# Shaping a nanobody against an SRPBCC family protein

A phenylalanine, set in a greasy stretch of helix, was the landmark of this site. It belonged to the target, an SRPBCC family protein from a Chloroflexota bacterium, and the binder was a 122-residue nanobody. All structures and binding effects here were computed, and would need confirming by experiment.

Target: MAIDTEVSIHIDAPPARVYELVADISRMGEWSPETYRTEWIDEAAGAVPGARFKGYNRYGRIKWATTFEIEAADPGRQLSFATRFGKKTVGTRWSFALRPEGGGTELTQTRENLWTSRVVRGFEAVFMRGHEASFEASMRQTLERIKAAAEAKAAAQA

Starting nanobody: QVQLVESGGGVVQAGGSLRLSCAASGSLSRILASAWYRQAPGNVRRLVAAILEIYDLTNYEDSVRGRFTISRDNAENTVSLQMNSLKPEDTAIYYCNVFVENDDDDDVEESWGQGTQVTVSS

Predicted starting complex, target first:
């Protein structure tokens, strides 16, 4: 499968500060309209490759949980994680890429569907109508909230 | 290739119970998603219940919620559908659908059962 959604935003803060917000997985519920809670698991304490966290998600009346494993964590440059089930990477890969831009940061978020099944598609068709169409708006909202936080922090420190 | 063996169908009076079972066999390491579908005469096959193991999620079609329970036995590689308080409207061919991963590579394989008839008489 391939990248199915990509959104970008300009943030008036340095890449290192934007990365601090993005990599603090415990704060994902502040940004994402879908993920309402996250927690590091298996004694992980921060974003390093191989660290795992559990995300708790909601869409409409449906709630579900996802175990993710960090794949890349390059401060100021990128963070990526993908669904883990046992020893396999399946489901979805989420990526944040940071690039210096005019004294600030271009933050890009991508969603890649690694595996789709008839069961998942059937479940969504019956119980989660509109979810797939909502990804771009949800991802843009996530980036806008990260932007607001990063720019507020920078203003306070000036 | 994964083979599915369905059992537990039959004829039952309204208000009764049946338990459908779907045993997966063959070269497999883990079930990623399991579902039961049903097809009444003249209708399309519709999702009844699903376990999405990769998302720790179980859900049901509204007409069976509270009456049916889907469950999984990892040791037996079996997915079951307990059907209680059966109604004539539940009469259909029930199909098991399973997605599994192979140990030797990253491929995911979908398999369907042949279907088992459930008939609920009034």
């Amino acid at each position: 499968m391939a990248i199915d959604t990509e959104v970008s935003i300009h943030i008036d803060a340095p890449p290192a500060r934007v990365y601090e917000l993005v990599a603090d997985i415990s704060r994902m519920g502040e940004w994402s309209p879908e993920t309402y809670r996250t927690e590091w698991i298996d004694e992980a304490a921060g974003a390093v490759p191989g660290a795992r966290f559990k995300g708790y998600n909601r869409y409409g009346r449906i709630k579900w949980a996802t175990t993710f494993e960090i794949e890349a964590a390059d401060p100021g440059r990128q963070l990526s994680f993908a669904t883990r089930f046992g020893k396999k990477t399946v489901g979805t890969r989420w990526s944040f890429a940071l690039r210096p831009e005019g004294g600030g940061t271009e933050l890009t978020q991508t969603r890649e569907n690694l595996w789709t099944s008839r069961v998942v598609r059937g479940f969504e068709a019956v119980f989660m109508r509109g979810h797939e169409a909502s990804f771009e708006a949800s991802m843009r909202q996530t980036l806008e909230r990260i932007k607001a936080a990063a720019e507020a922090k920078a203003a306070a420190q000036a | 290739q994964v083979q599915l063996v369905e059992s537990g169908g039959g004829v039952v009076q309204a208000g009764g119970s049946l338990r459908l079972s779907c045993a997966a066999s063959g070269s497999l390491s883990r079930i990623l998603a399991s579902a039961w579908y049903r097809q009444a005469p003249g209708n399309v096959r519709r999702l009844v219940a699903a376990i999405l193991e990769i998302y720790d999620l179980t859900n049901y079609e509204d007409s069976v919620r509270g009456r049916f329970t889907i469950s999984r036995d990892n040791a037996e590689n079996t997915v079951s559908l307990q059907m209680n308080s059966l109604k004539p409207e539940d009469t259909a061919i029930y199909y098991c659908n399973v997605f599994v991963e192979n140990d030797d590579d990253d491929d995911v394989e979908e398999s369907w059962g042949q279907g088992t008839q459930v008939t609920v008489s009034s």

Numbering runs sequentially along each chain rather than following an antibody scheme. Every swap was made in the nanobody, on the best design so far, called the current lead.

## The three CDR loops

The starting design had no reliable modelled position on the target, so its residues had no contacts to describe. The first variant combined A35->P in CDR1 with I54->K in CDR2. Predicted binding worsened, and the pose remained uncertain. Proline restricts the backbone and lysine adds a charge, but neither could be singled out.

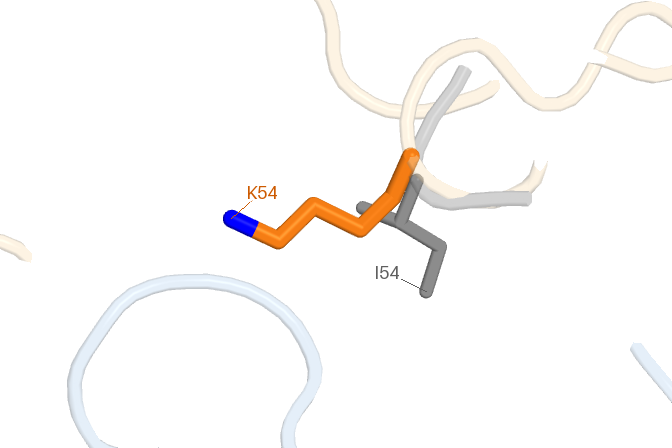
I54->K with the old binder laid onto the new pose and no target residue close enough to draw; close-ups show the old side chain in gray, the new in orange and target residues in blue. In every panel, a dashed line is a polar contact in that particular model; the description keeps to bonds found in a majority of the models.

I31->V shortened a CDR1 side chain with no known partner. The swap was neutral for predicted binding and gave no dependable pose, so it was set aside.

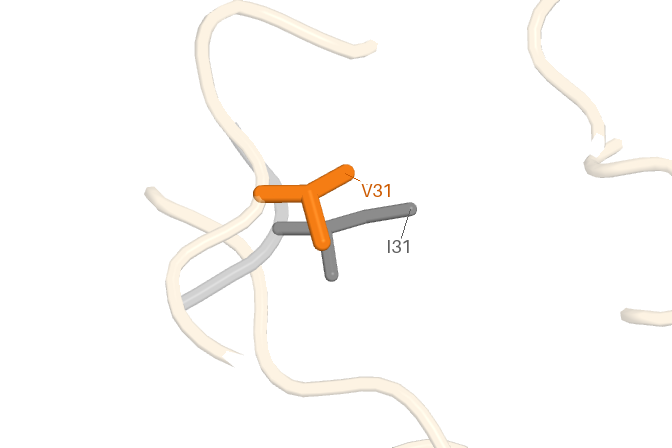
I31->V, with no target residue close enough to draw.

I31->T put a polar hydroxyl at the same position. Here too, computed binding held and the placement stayed unresolved. Neither size nor polarity seemed to matter much at 31, so the isoleucine stayed.

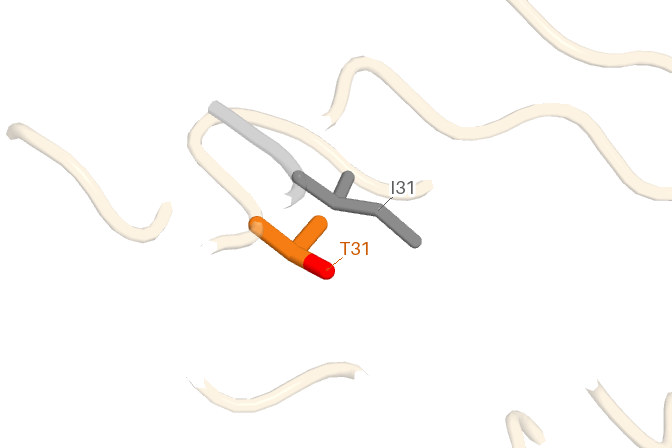
I31->T, with no target residue close enough to draw.

Next came Y55->T in CDR2 with N97->A at the base of CDR3, both lacking established contacts. Together they destabilized the modelled complex. No trustworthy pose emerged to show which was responsible.

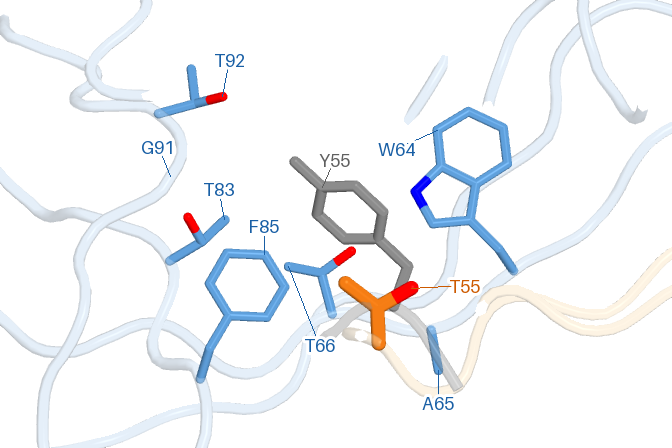
Y55->T near target W64, A65, T66, T83 and F85.

D105->S took one charge out of a run of aspartates in CDR3. It seemed not to matter for predicted binding. With the nanobody still unplaced, the swap was not kept.

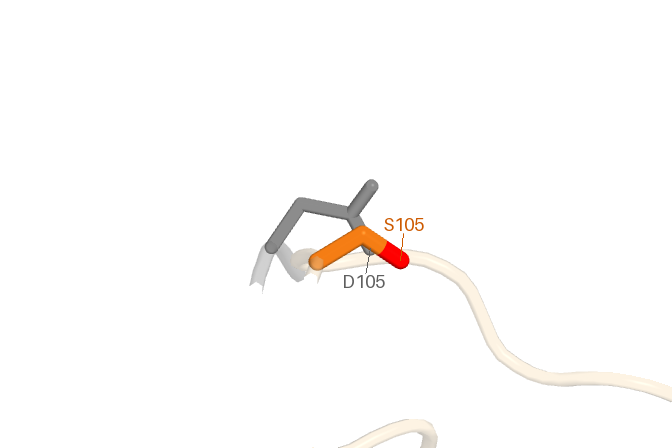
D105->S, with no target residue close enough to draw.

## CDR2 and the target's strand

Y55->G removed the tyrosine side chain altogether, still on the starting design. Predicted binding worsened, again without a credible pose. Losing the ring or loosening the backbone might have been the cause.

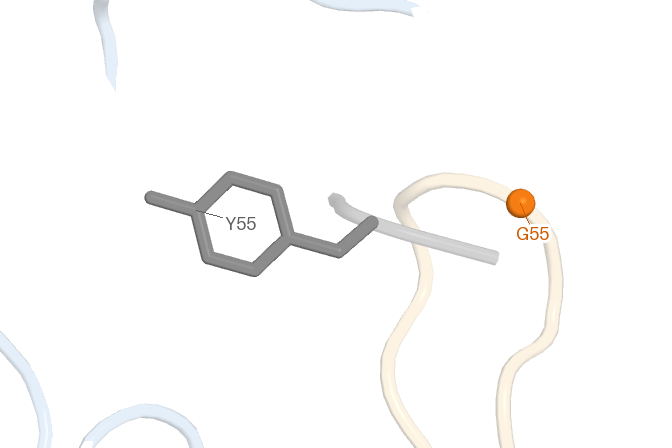
Y55->G with the old binder laid onto the new pose and no target residue close enough to draw.

L57->T replaced a CDR2 leucine, whose partners were unknown, with a smaller, polar residue. This was favorable for predicted binding, and the variant became the current lead. A definite pose appeared, with T57 hydrogen bonding to the backbone of target K63 and resting against target W64 and F123, the landmark phenylalanine. Threonine probably suited the spot because it offers both a hydroxyl for a strand's backbone and a methyl for nearby rings.

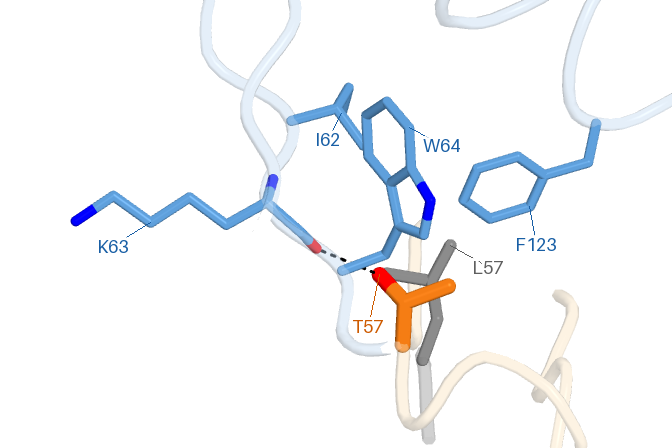
L57->T beside target I62, K63, W64 and F123.

Y55->T was then tried alone. In the current lead, the tyrosine lay against target W64 and V120 and shared a backbone-to-backbone hydrogen bond with target A65. Computed binding fell sharply, and the pose became unreliable. Threonine has the same backbone groups, so the ring was probably needed to hold them in place.

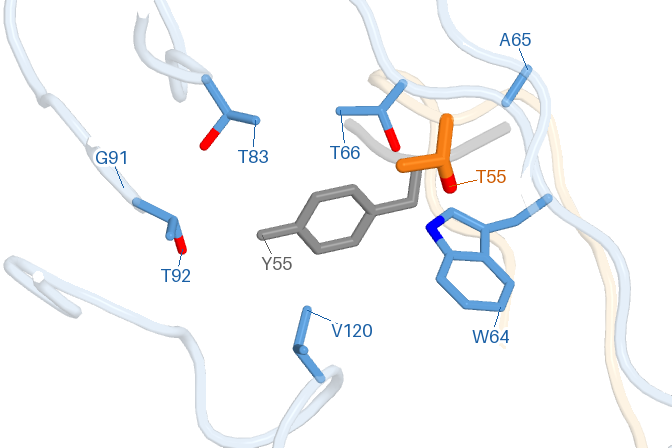
Y55->T among target W64, A65, T66 and V120.

## CDR2, CDR3 and the target's helix

F99->Y added a hydroxyl to a CDR3 ring that touched target W115, S117, R118 and V119. The modelled complex was about as stable as before. The tyrosine gained a hydrogen bond to the backbone of R118 and kept its other neighbours except W115. Gain and loss may have cancelled, and the current lead stood.

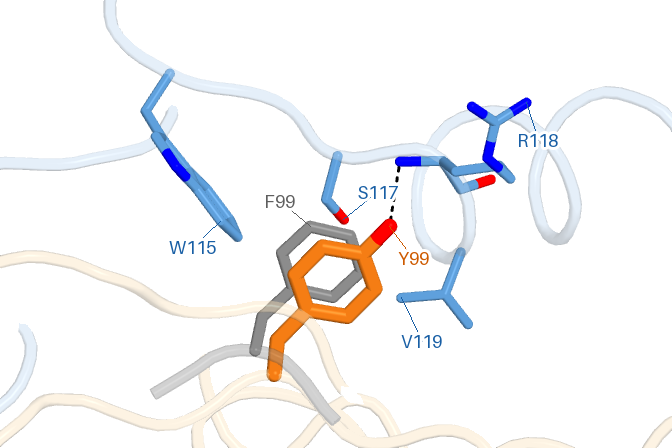
F99->Y beside target W115, S117, R118 and V119.

L52->V shortened a CDR2 side chain nestled against target V120 and F123. That seemed to hurt predicted binding, and the pose lost its definition. Valine may have fallen short of the helix surface that leucine reached.

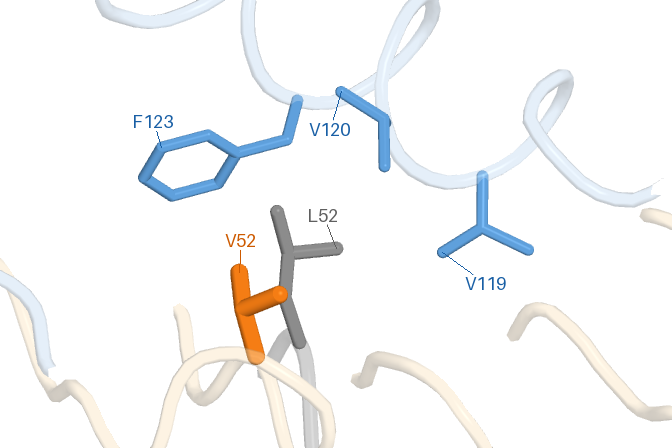
L52->V facing target V119, V120 and F123.

Y55->H offered a smaller, more polar ring in place of the tyrosine lying on target W64 and V120. Predicted binding worsened, with no secure placement. Since glycine and threonine had also fared poorly, the position appeared to want tyrosine's larger aromatic surface.

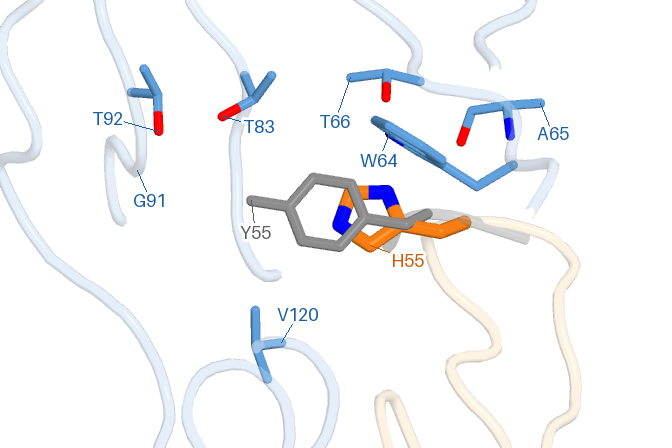
Y55->H among target W64, A65, T66 and V120.

T57->S removed the methyl from the residue bridging the target's K63 backbone, W64 and F123. It was unfavorable for predicted binding, and the pose became doubtful. Serine keeps the hydroxyl and leucine had offered only hydrocarbon, so threonine's compact combination of the two was likely what counted.

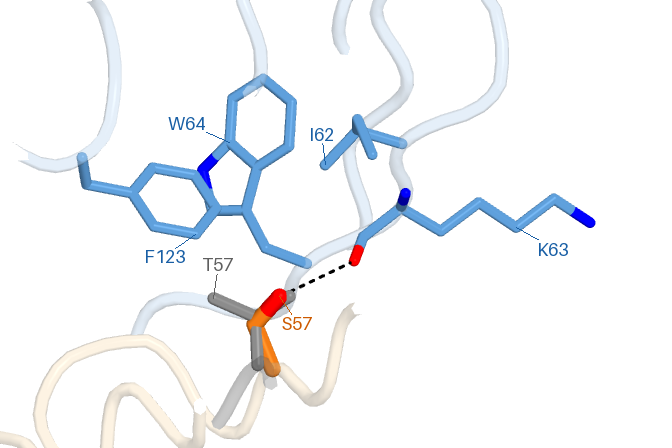
T57->S beside target I62, K63, W64 and F123.

L52->Y put a bulky ring where leucine met target V120 and F123. Computed binding declined, leaving no convincing pose. With a smaller and a larger residue both falling behind, this looked like a snug fit for leucine.

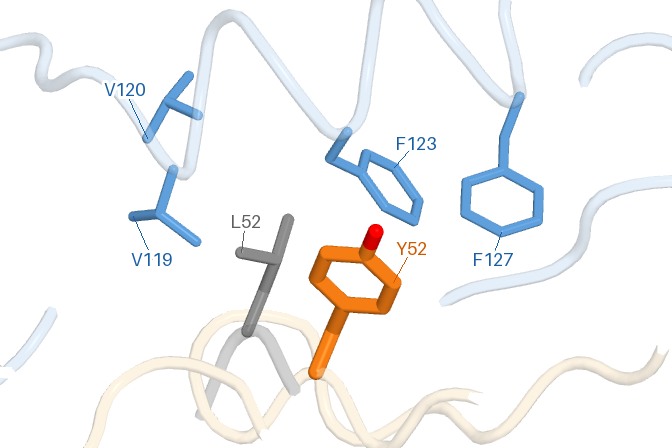
L52->Y facing target V119, V120, F123 and F127.

E110->P replaced a CDR3 glutamate that formed a salt bridge with target R118. The swap greatly stabilized the modelled complex and was carried forward with T57. The proline only grazed R118, but its neighbour E109 now lay against target S117 and R118 and hydrogen bonded to the R118 backbone. Meanwhile, binder R30 left target F85, and binder A35 and F99 left target V119. Proline may have stiffened the loop in a shape that presented E109 well, outweighing the lost bridge.

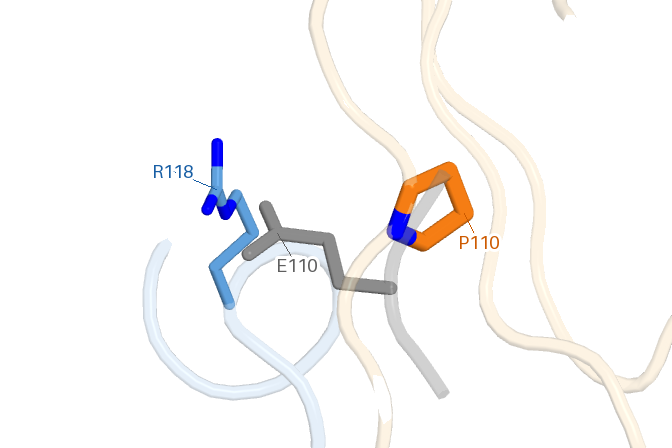
E110->P next to target R118.

## CDR1 and the surrounding contacts

S34->Y enlarged a CDR1 serine that only brushed target V119. It seemed to hurt predicted binding badly. The tyrosine found no lasting partner, and the nanobody shifted. Binder L32 met target T89, and binder A33 and A35 moved onto target F123, while binder T57 and N59 lost that ring and F99 lost target W115. The bulk probably did not fit the earlier arrangement.

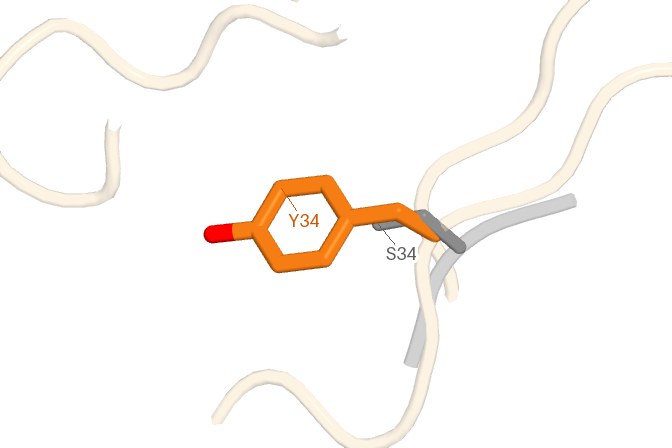
S34->Y with the old binder laid onto the new pose and no target residue close enough to draw.

The next variant paired D56->E in CDR2 with F99->A in CDR3. The aspartate had skimmed target A65, while the phenylalanine now touched target W115, S117 and V120. Predicted binding improved, and both swaps joined the current lead. E56 formed a salt bridge with target K54 and settled against A65, while A99 retained only W115. Elsewhere, binder R30, L32 and I54 picked up target F85, W115 and T83, respectively. Glutamate's longer reach and the room freed by alanine were both plausible causes, but neither swap was tested alone.

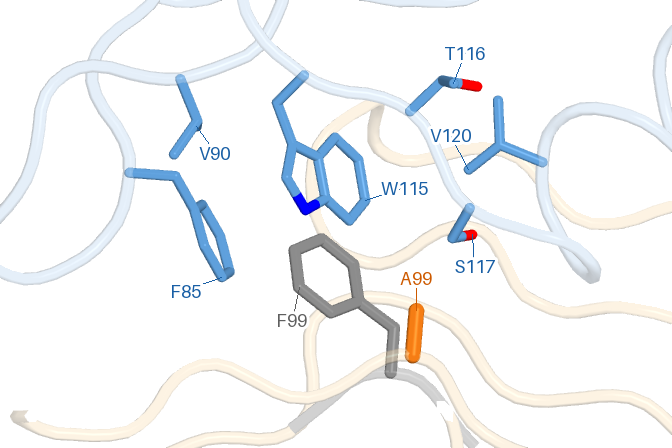
F99->A amid target F85, V90, W115, S117 and V120.

D105->S was tried again on this lead, where the aspartate had no persistent contact with the target. It was neutral for predicted binding and was not kept. Serine found no partner either, suggesting that the position lay outside the interface.

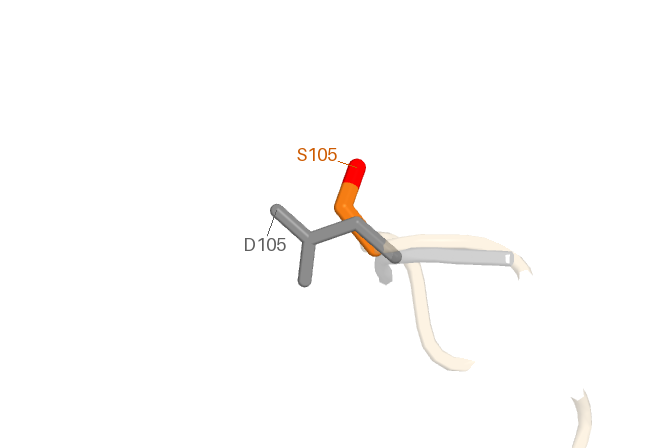
D105->S, with no target residue close enough to draw.

A33->L enlarged a CDR1 alanine sitting against target V119. Computed binding dropped steeply. The leucine reached target V119, V120 and F123, but binder I54 and A99 lost target W115, and binder T57 lost F123. It probably acted as a wedge, gaining local contact while prying other residues away.

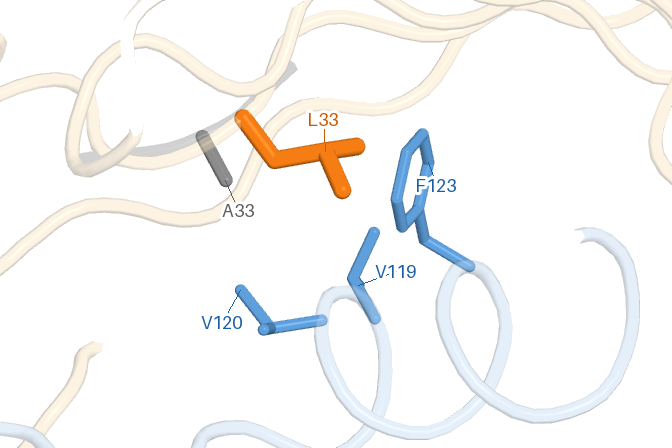
A33->L against target V119, V120 and F123.

## The whole interface

The best design carried D56->E, L57->T, F99->A and E110->P. Its predicted binding was far better than the start's, with a confidently modelled interface.

Best design: QVQLVESGGGVVQAGGSLRLSCAASGSLSRILASAWYRQAPGNVRRLVAAILEIYETTNYEDSVRGRFTISRDNAENTVSLQMNSLKPEDTAIYYCNVAVENDDDDDVEPSWGQGTQVTVSS

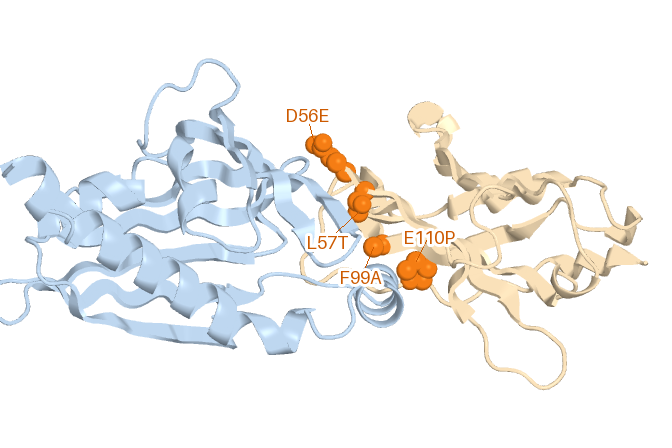
The whole final complex, with the target in pale blue, the binder in pale orange and side chains that differ from the start as orange spheres.

The predictions favored a CDR2 that engaged the target's strand and helix together. That meant tyrosine at 55 against target W64, threonine at 57 between the target's K63 backbone and F123, and leucine at 52 against target V120 and F123. Binder L32 and I54 supplied hydrophobic cover for target F85 and W115, and framework L47 met target V126 and F127, although none of the three was varied alone.

Around that core, the models favored proline at 110, with binder E109 holding the target's R118 backbone and pairing with its R121. Glutamate at 56, reaching target K54, was favored in combination with alanine at 99, while the charge at 105 made little difference. The predictions argued against bulky side chains at 33 and 34, resizing L52, shrinking Y55, or removing the methyl of T57.